The starting design is a 119-residue nanobody set against a DUF2294 domain-containing protein from Actinomycetota. It sits across a mostly helical face of the target, touching it with all three CDR loops, while part of its framework lies against the target's N-terminal stretch. Every structure and binding effect described here is computed, and none has been measured.

Target sequence: MAIADGPLDGEALLSAITDAMIGLHERYYHRPPVTAKCQLMGDDLLACVLGSVYTDVEKTLIEIERAPIVQDNRNAFQRAMEGRFISAVETLSGRAVVLFISSHNIGPDLEVELFFFADPP

Starting nanobody: QVQLQESGGGLVQAGGSLRLSCAASGSIADMDVLGWYRQAPGKLRELVAAILDQDILYYADSVKGRFTISRDNAKNTVYLQMNSLKAEDTAVYYCNAPLYRGGRSYYYWGQGTQVTVSS

Here is the predicted structure of the unmutated complex.
Amino acid sequence: MAIADGPLDGEALLSAITDAMIGLHERYYHRPPVTAKCQLMGDDLLACVLGSVYTDVEKTLIEIERAPIVQDNRNAFQRAMEGRFISAVETLSGRAVVLFISSHNIGPDLEVELFFFADPP
Amino acid sequence: QVQLQESGGGLVQAGGSLRLSCAASGSIADMDVLGWYRQAPGKLRELVAAILDQDILYYADSVKGRFTISRDNAKNTVYLQMNSLKAEDTAVYYCNAPLYRGGRSYYYWGQGTQVTVSS
């Protein structure tokens, strides 16, 4: 069912995916990550690392040792929004995503988004 | 299942403009991504422009500054405004909205609309 017309590659494609990840985070968390980098590993794994993602309220919760609340909230939100992230990556890359994994780290402040592609075009 | 119908193609001279329309049989308000694609003879189909989420847009480098994608949910239509057309823009243009389901995207292509740019 995949309809990709070419392979996932090129710095222009990775830049477009990075911009989409930033835009989606800004829209849904009302704060863009401070850093963002995406890279294709081999030919079937796209990894996006976003840094400094927590809001001021979330940082306060982490400082008073309530980090699991922040992580649970972020994980639930990412699960609710996964279709939007997947659709953007599939549209830009032309490849089907068969697995999406999102994880947040408390220290250092990093979010990882992993997109596993089906067989290459 | 939403079906999409392209229109607005035709013959235009280089430097001219066209606006393509993509009418949907169902509501486009529920679609996450809406895009325009093109395929020239002997070439692969390529993504030209997309609405990835509301005001998060993508344009291929070859069309940046010349093409504008937009949507009108009330009219259930997606548009591609094409300005400063070049011969290399000659292609069949398709609109599409991938359906995300079960961890996969599904695409259903129509016949498209032909755009021909003459010198």

Residues are numbered sequentially along each chain, with no antibody numbering scheme. The binder's V33, L47, L52 and Y58 cover a largely nonpolar target patch made of A16, S87, A88, T91 and L92. Binder I56 rests on target G23 and L24, and binder D53 pairs with the target's R27 and R84. From CDR3, Y100 and S105 form hydrogen bonds to target E82 and E90, respectively.

The first step replaces Y with F at position 58, in the binder's CDR2. Binding-wise, the variant is predicted to be essentially unchanged. Either ring lies against target A16 and L92, so the hydroxyl appears to add little. The starting design remains the best design so far.

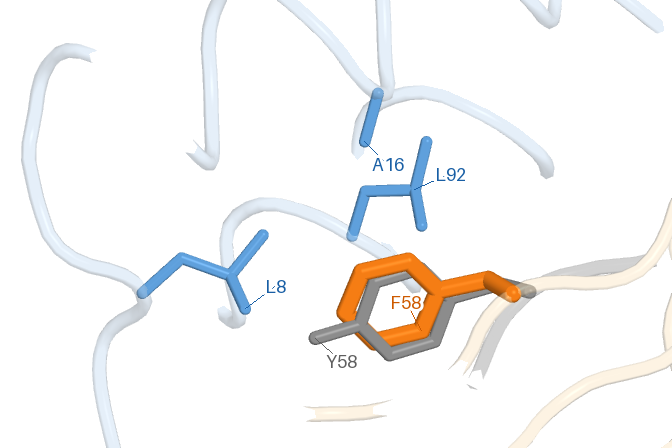
Y to F at position 58 beside target L8, A16 and L92, with the old side chain in gray, the new one in orange and the target's residues in blue. Dashes in these pictures mark polar contacts in a single prediction; some don't hold up in repeat predictions, and the text doesn't count them.

Next comes I to V at position 56, also in CDR2. The variant is predicted to be about as able to bind the target as before. Valine is one carbon shorter but still reaches target G23 and L24. Binder D53 loses its salt bridge to target R27 at no evident net cost. The replacement is not kept.

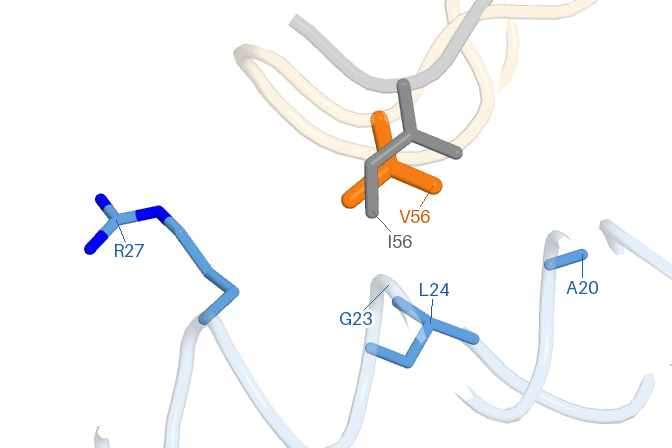
I to V at position 56, with target A20, G23, L24 and R27.

The computed outcome of G to A at position 103, in CDR3, is a loss of binding. The glycine only grazes target V97 and V98, and the alanine variant cannot be placed reliably on the target. The contacts do not explain this, though the loop may need a backbone shape that glycine adopts more easily. Glycine stays.

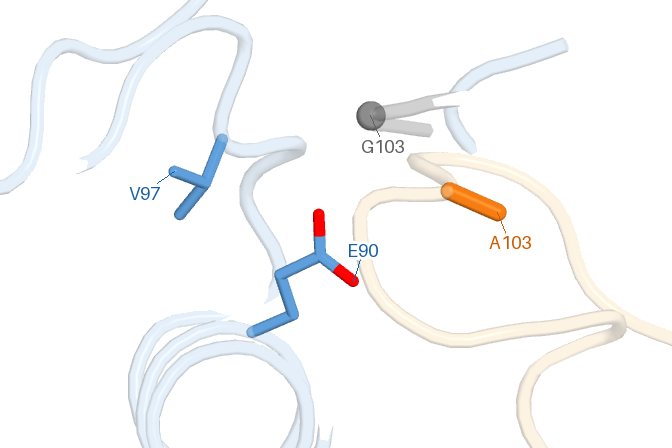
G to A at position 103, with the variant overlaid on the earlier pose near target E90 and V97.

With Y to F at position 106, in CDR3, the binder is expected to grip the target about as tightly. The tyrosine has no stable contact, and phenylalanine merely brushes target M1. The hydrogen bond from binder Y100 to target E82 also drops out. The starting design still stands.

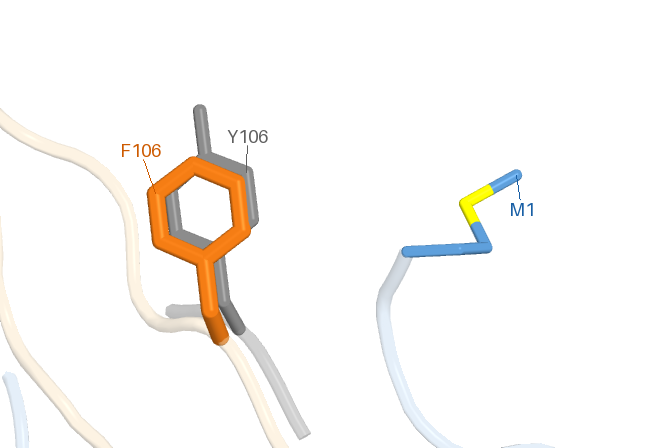
Y to F at position 106, next to target M1.

The following step makes L to F at position 52, in CDR2, and predicted binding improves. Leucine touches target A88, T91 and L92, and phenylalanine keeps all three while adding A20. The larger ring probably fills the space over these small alanines more completely. Elsewhere, binder D32 gains a hydrogen bond to target S87, and binder R45 makes a main-chain hydrogen bond with target G6, although the bond from binder Q54 to target R27 is lost. This becomes the best design so far.

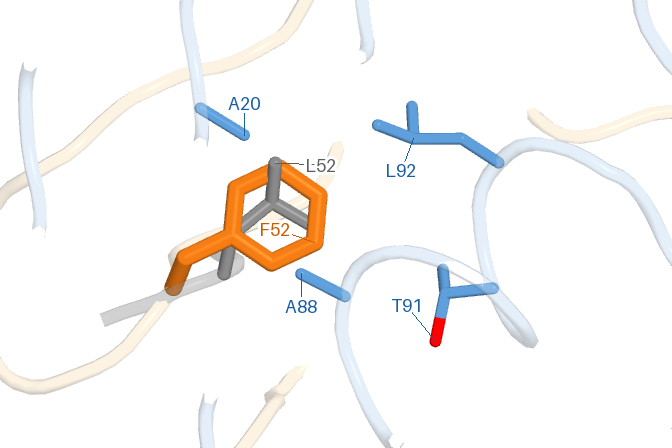
L to F at position 52, among target A20, A88, T91 and L92.

On that design, Y to F at position 58 is predicted to leave the binder just as able to bind. The tyrosine now touches target L8 as well as A16 and L92, and phenylalanine does the same. Tyrosine is retained.

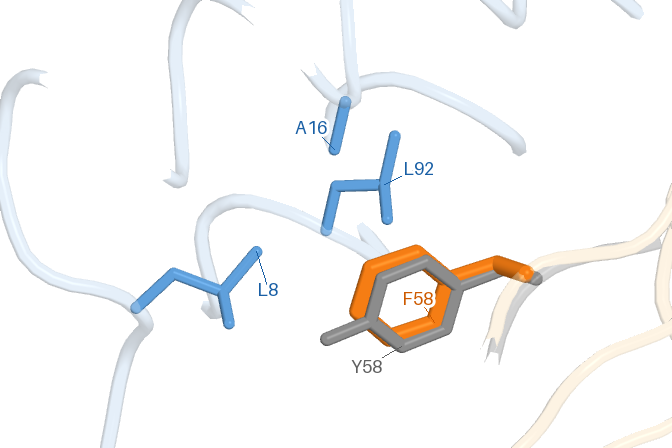
Y to F at position 58, against target L8, A16 and L92.

The predicted outcome of D to N at position 53, in CDR2, is a large loss of binding. Aspartate forms salt bridges with target R27 and R84 and a hydrogen bond with target Y28, whereas the asparagine variant has no dependable pose. The two side chains are nearly the same size, which points to the negative charge as what this pair of arginines needs. Aspartate stays.

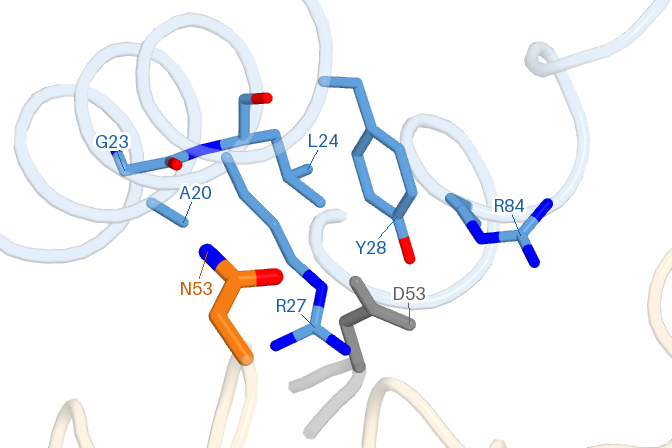
D to N at position 53, with target residues including R27, Y28 and R84.

With D to N at position 32, in CDR1, the binder is modelled as gripping the target more tightly. Asparagine keeps the aspartate's packing against target R84 and S87 and its hydrogen bond to S87, and adds a hydrogen bond to the backbone of target G83. An amide can donate to a backbone carbonyl where a carboxylate cannot, which may account for the gain. Unlike D53, this aspartate had no salt bridge to give up. The variant is now the best design so far.

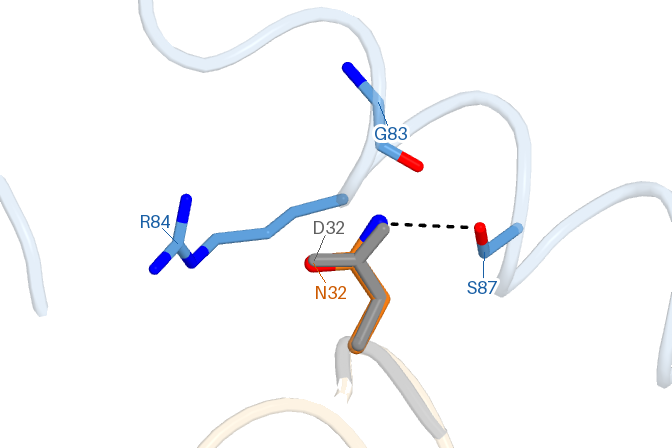
D to N at position 32, beside target G83, R84 and S87.

After Y to L at position 100, in CDR3, predicted binding is severely impaired. Tyrosine lies along target E82, G83 and I86 and forms a hydrogen bond with E82, while the leucine variant finds no convincing placement. A branched aliphatic side chain offers neither the flat ring nor the hydroxyl, and either could matter. The replacement is dropped.

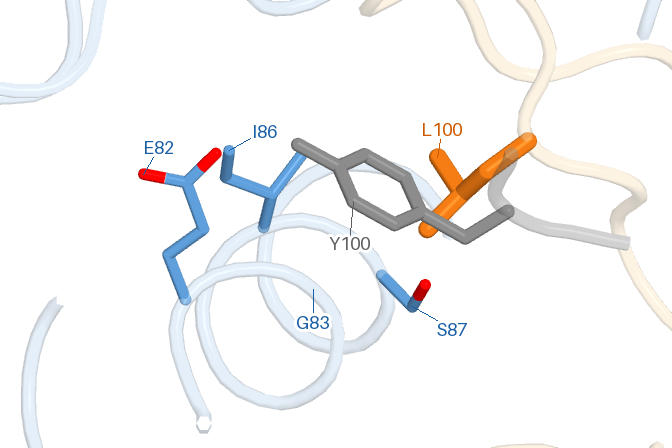
Y to L at position 100, superimposed on the earlier pose with target E82, G83, I86 and S87.

F to Y at position 52 is expected to leave the binder less able to bind. The ring abandons target A20, A88, T91 and L92 for L24 and R27, with a hydrogen bond to the backbone of target G23. Binder L57 moves onto much of the vacated patch, and binder I56 loses its contacts. The hydroxyl seems to fit poorly in the nonpolar site, so phenylalanine is kept.

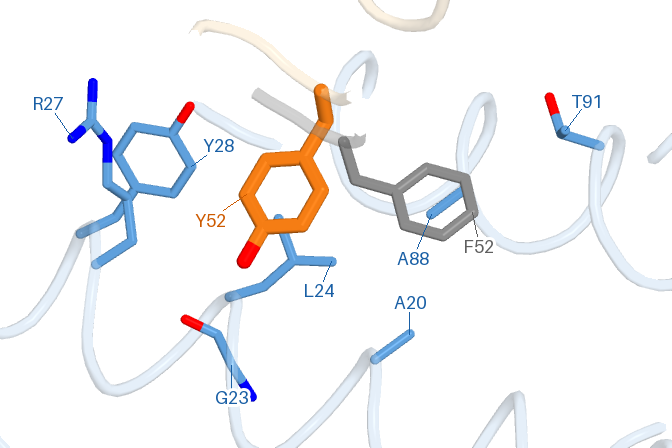
F to Y at position 52, with target residues including A20, G23, L24, R27, A88 and T91.

The computed outcome of V to F at position 33, in CDR1, is a large loss of binding. Valine sits against target S87 and T91, and with phenylalanine no reliable complex emerges. There is probably too little room for a ring against this helix. Valine remains.

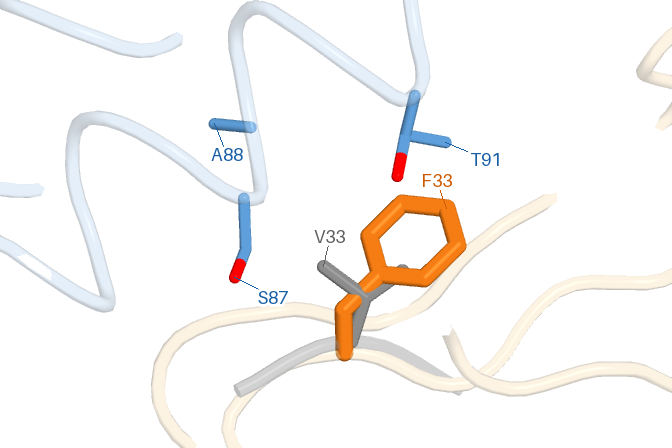
V to F at position 33, laid onto the earlier pose beside target S87, A88 and T91.

I to V at position 56 comes up again, now alongside F52 and N32, and this form is predicted to grip the target more tightly. Both side chains touch target G23 and L24, so the contacts give no reason for the gain. The same replacement was neutral in the starting design, suggesting that its value depends on the surrounding residues. It is carried forward in the best design so far.

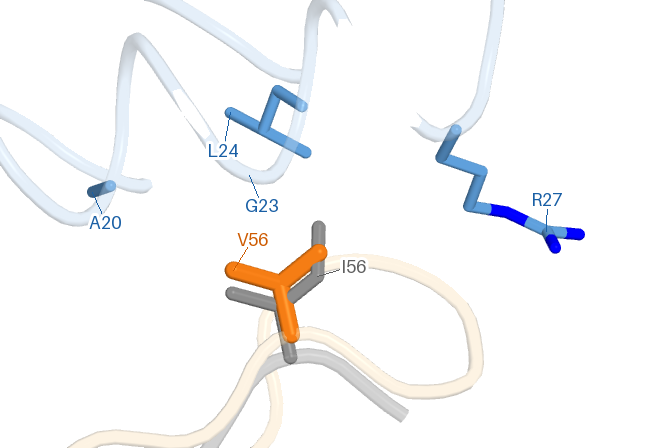
I to V at position 56, over target A20, G23, L24 and R27.

With Y to F at position 58 in this background, computed binding is about the same. The ring still covers target L8, A16 and L92. Binder R45 gains a main-chain hydrogen bond with target D5, while binder Y107 loses its bond to target E90. Tyrosine stays.

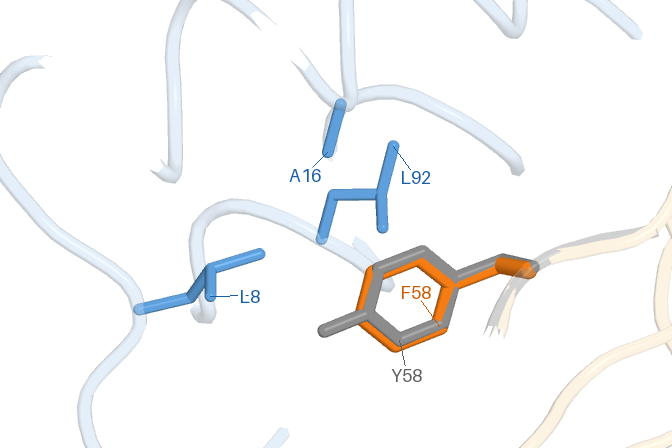
Y to F at position 58, shown with target L8, A16 and L92.

N to S at position 32 is predicted to make the binder less able to bind. Serine retains only the contact with target R84, giving up the hydrogen bonds to target G83 and S87. It is likely too short to span the gap that asparagine bridges, and it is not adopted.

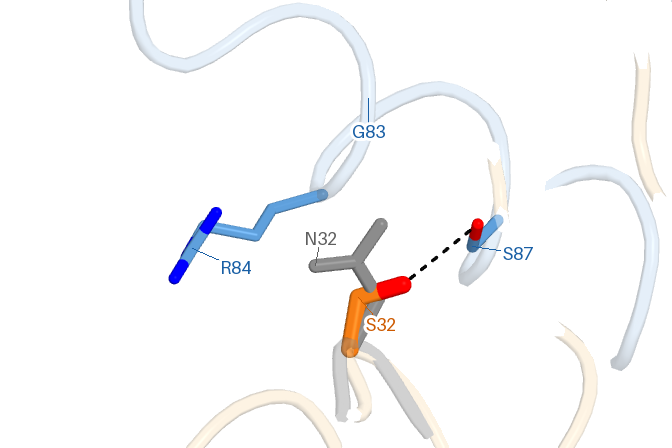
N to S at position 32, near target G83, R84 and S87.

The modelled outcome of F to Y at position 52, this time with V56 present, is a large loss of binding. The ring again leaves its nonpolar site, now lying against target L24, R27, Y28 and R84 and forming a hydrogen bond with R84. Binder D53 loses its salt bridge to that arginine, and binder N32 comes off target S87. The new bond apparently cannot repay what is displaced, and F52 is retained.

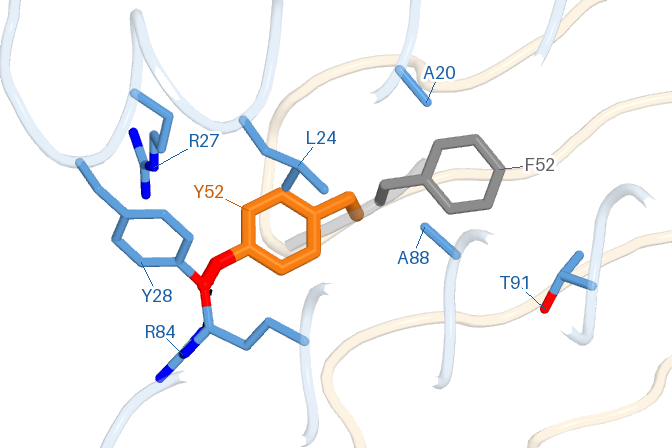
F to Y at position 52, with target residues including A20, L24, R27, Y28, R84 and A88.

With F to G at position 52, the binder is expected to grip the target far less tightly. Glycine holds none of the ring's contacts, and the whole pose shifts, with binder N32 moving from target G83 and S87 toward L24 and R84. This suggests that the side chain at 52 helps position the nanobody as well as burying surface. The replacement is discarded.

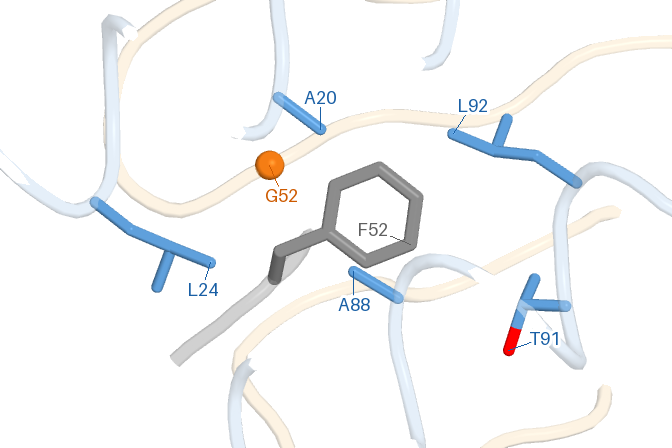
F to G at position 52, with target A20, L24, A88, T91 and L92.

The next step puts A in place of P at position 98, in CDR3, and predicted binding improves. Neither residue makes a lasting contact with the target. Binder Y100 gains packing against target E82, but binder N32 loses its hydrogen bonds to target G83 and S87 and its contact with R84. These changes do not clearly explain the result; removing proline's backbone constraint may let CDR3 settle better. The variant becomes the best design so far.

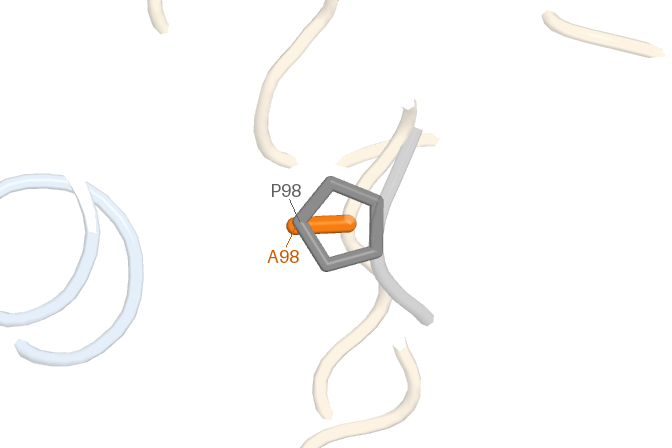
P to A at position 98, with no target residue close enough to be drawn.

Y to I at position 100 is predicted to leave the binder less able to bind. Isoleucine still touches target G83 and I86 and adds S87, but it loses both the packing and the hydrogen bond with target E82. As with leucine, nonpolar bulk seems an inadequate substitute for tyrosine, which stays.

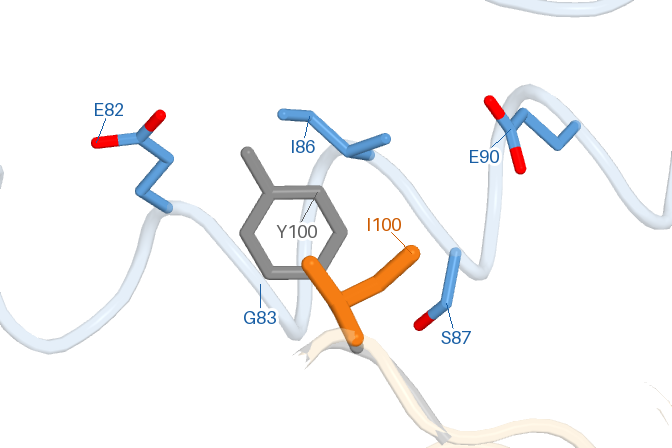
Y to I at position 100, with target E82, G83, I86, S87 and E90.

The computed outcome of Y to L at position 58 is a loss of binding. Leucine keeps target A16 and L92 but no longer reaches L8. In the framework, binder Y37 comes away from target A4 and binder L47 from target T91. Since phenylalanine is tolerated here, the ring's breadth probably matters more than the hydroxyl. Tyrosine is kept.

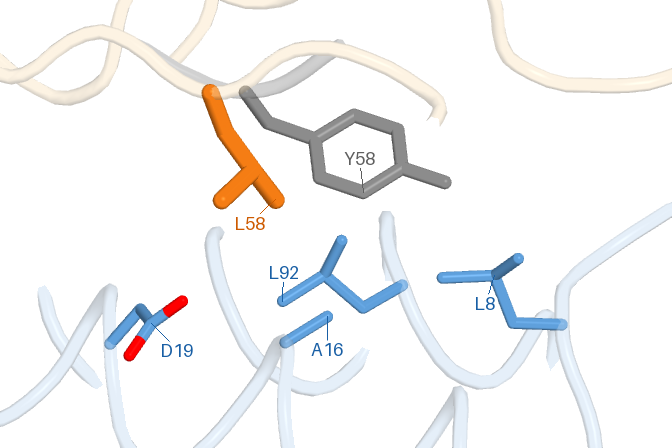
Y to L at position 58, beside target L8, A16, D19 and L92.

The best design overall carries four replacements: D to N at position 32, L to F at 52, I to V at 56 and P to A at 98. It is predicted to bind far better than the starting design, and its interface is modelled with confidence.

Final nanobody: QVQLQESGGGLVQAGGSLRLSCAASGSIADMNVLGWYRQAPGKLRELVAAIFDQDVLYYADSVKGRFTISRDNAKNTVYLQMNSLKAEDTAVYYCNAALYRGGRSYYYWGQGTQVTVSS

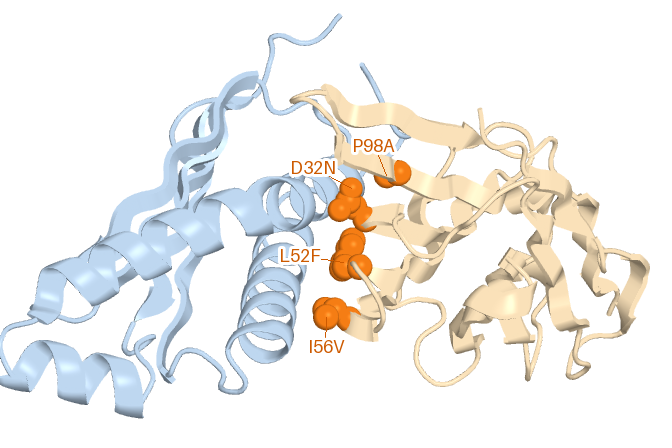
The whole final complex, with the target in pale blue, the binder in pale orange and the side chains that differ from the start as orange spheres.

For this target, the predictions favor a nonpolar core with polar anchors around it. Binder position 52 does best as phenylalanine over target A20, A88, T91 and L92. Position 58 wants an aromatic ring, tyrosine or phenylalanine, across target L8, A16 and L92. Compact valines suit position 33, against target S87 and T91, and position 56, against target G23 and L24. Position 53 calls for a negative charge between target R27 and R84, and position 100 for tyrosine along target E82, G83 and I86. Asparagine is preferred at 32, next to target S87, although its hydrogen bonds do not persist in the final model. Within CDR3, alanine at 98 and glycine at 103 are favored despite little or no direct contact.

The final model also pairs binder D55 with target R27, and binder S105 and Y107 with target E90, and it lays the framework along target I3 to G6, but no replacement tests these contacts. The predictions argue against a hydroxyl or a missing side chain at 52, neutralizing 53, a bulky ring at 33, serine at 32, alanine at 103, and aliphatic substitutes for the rings at 58 and 100.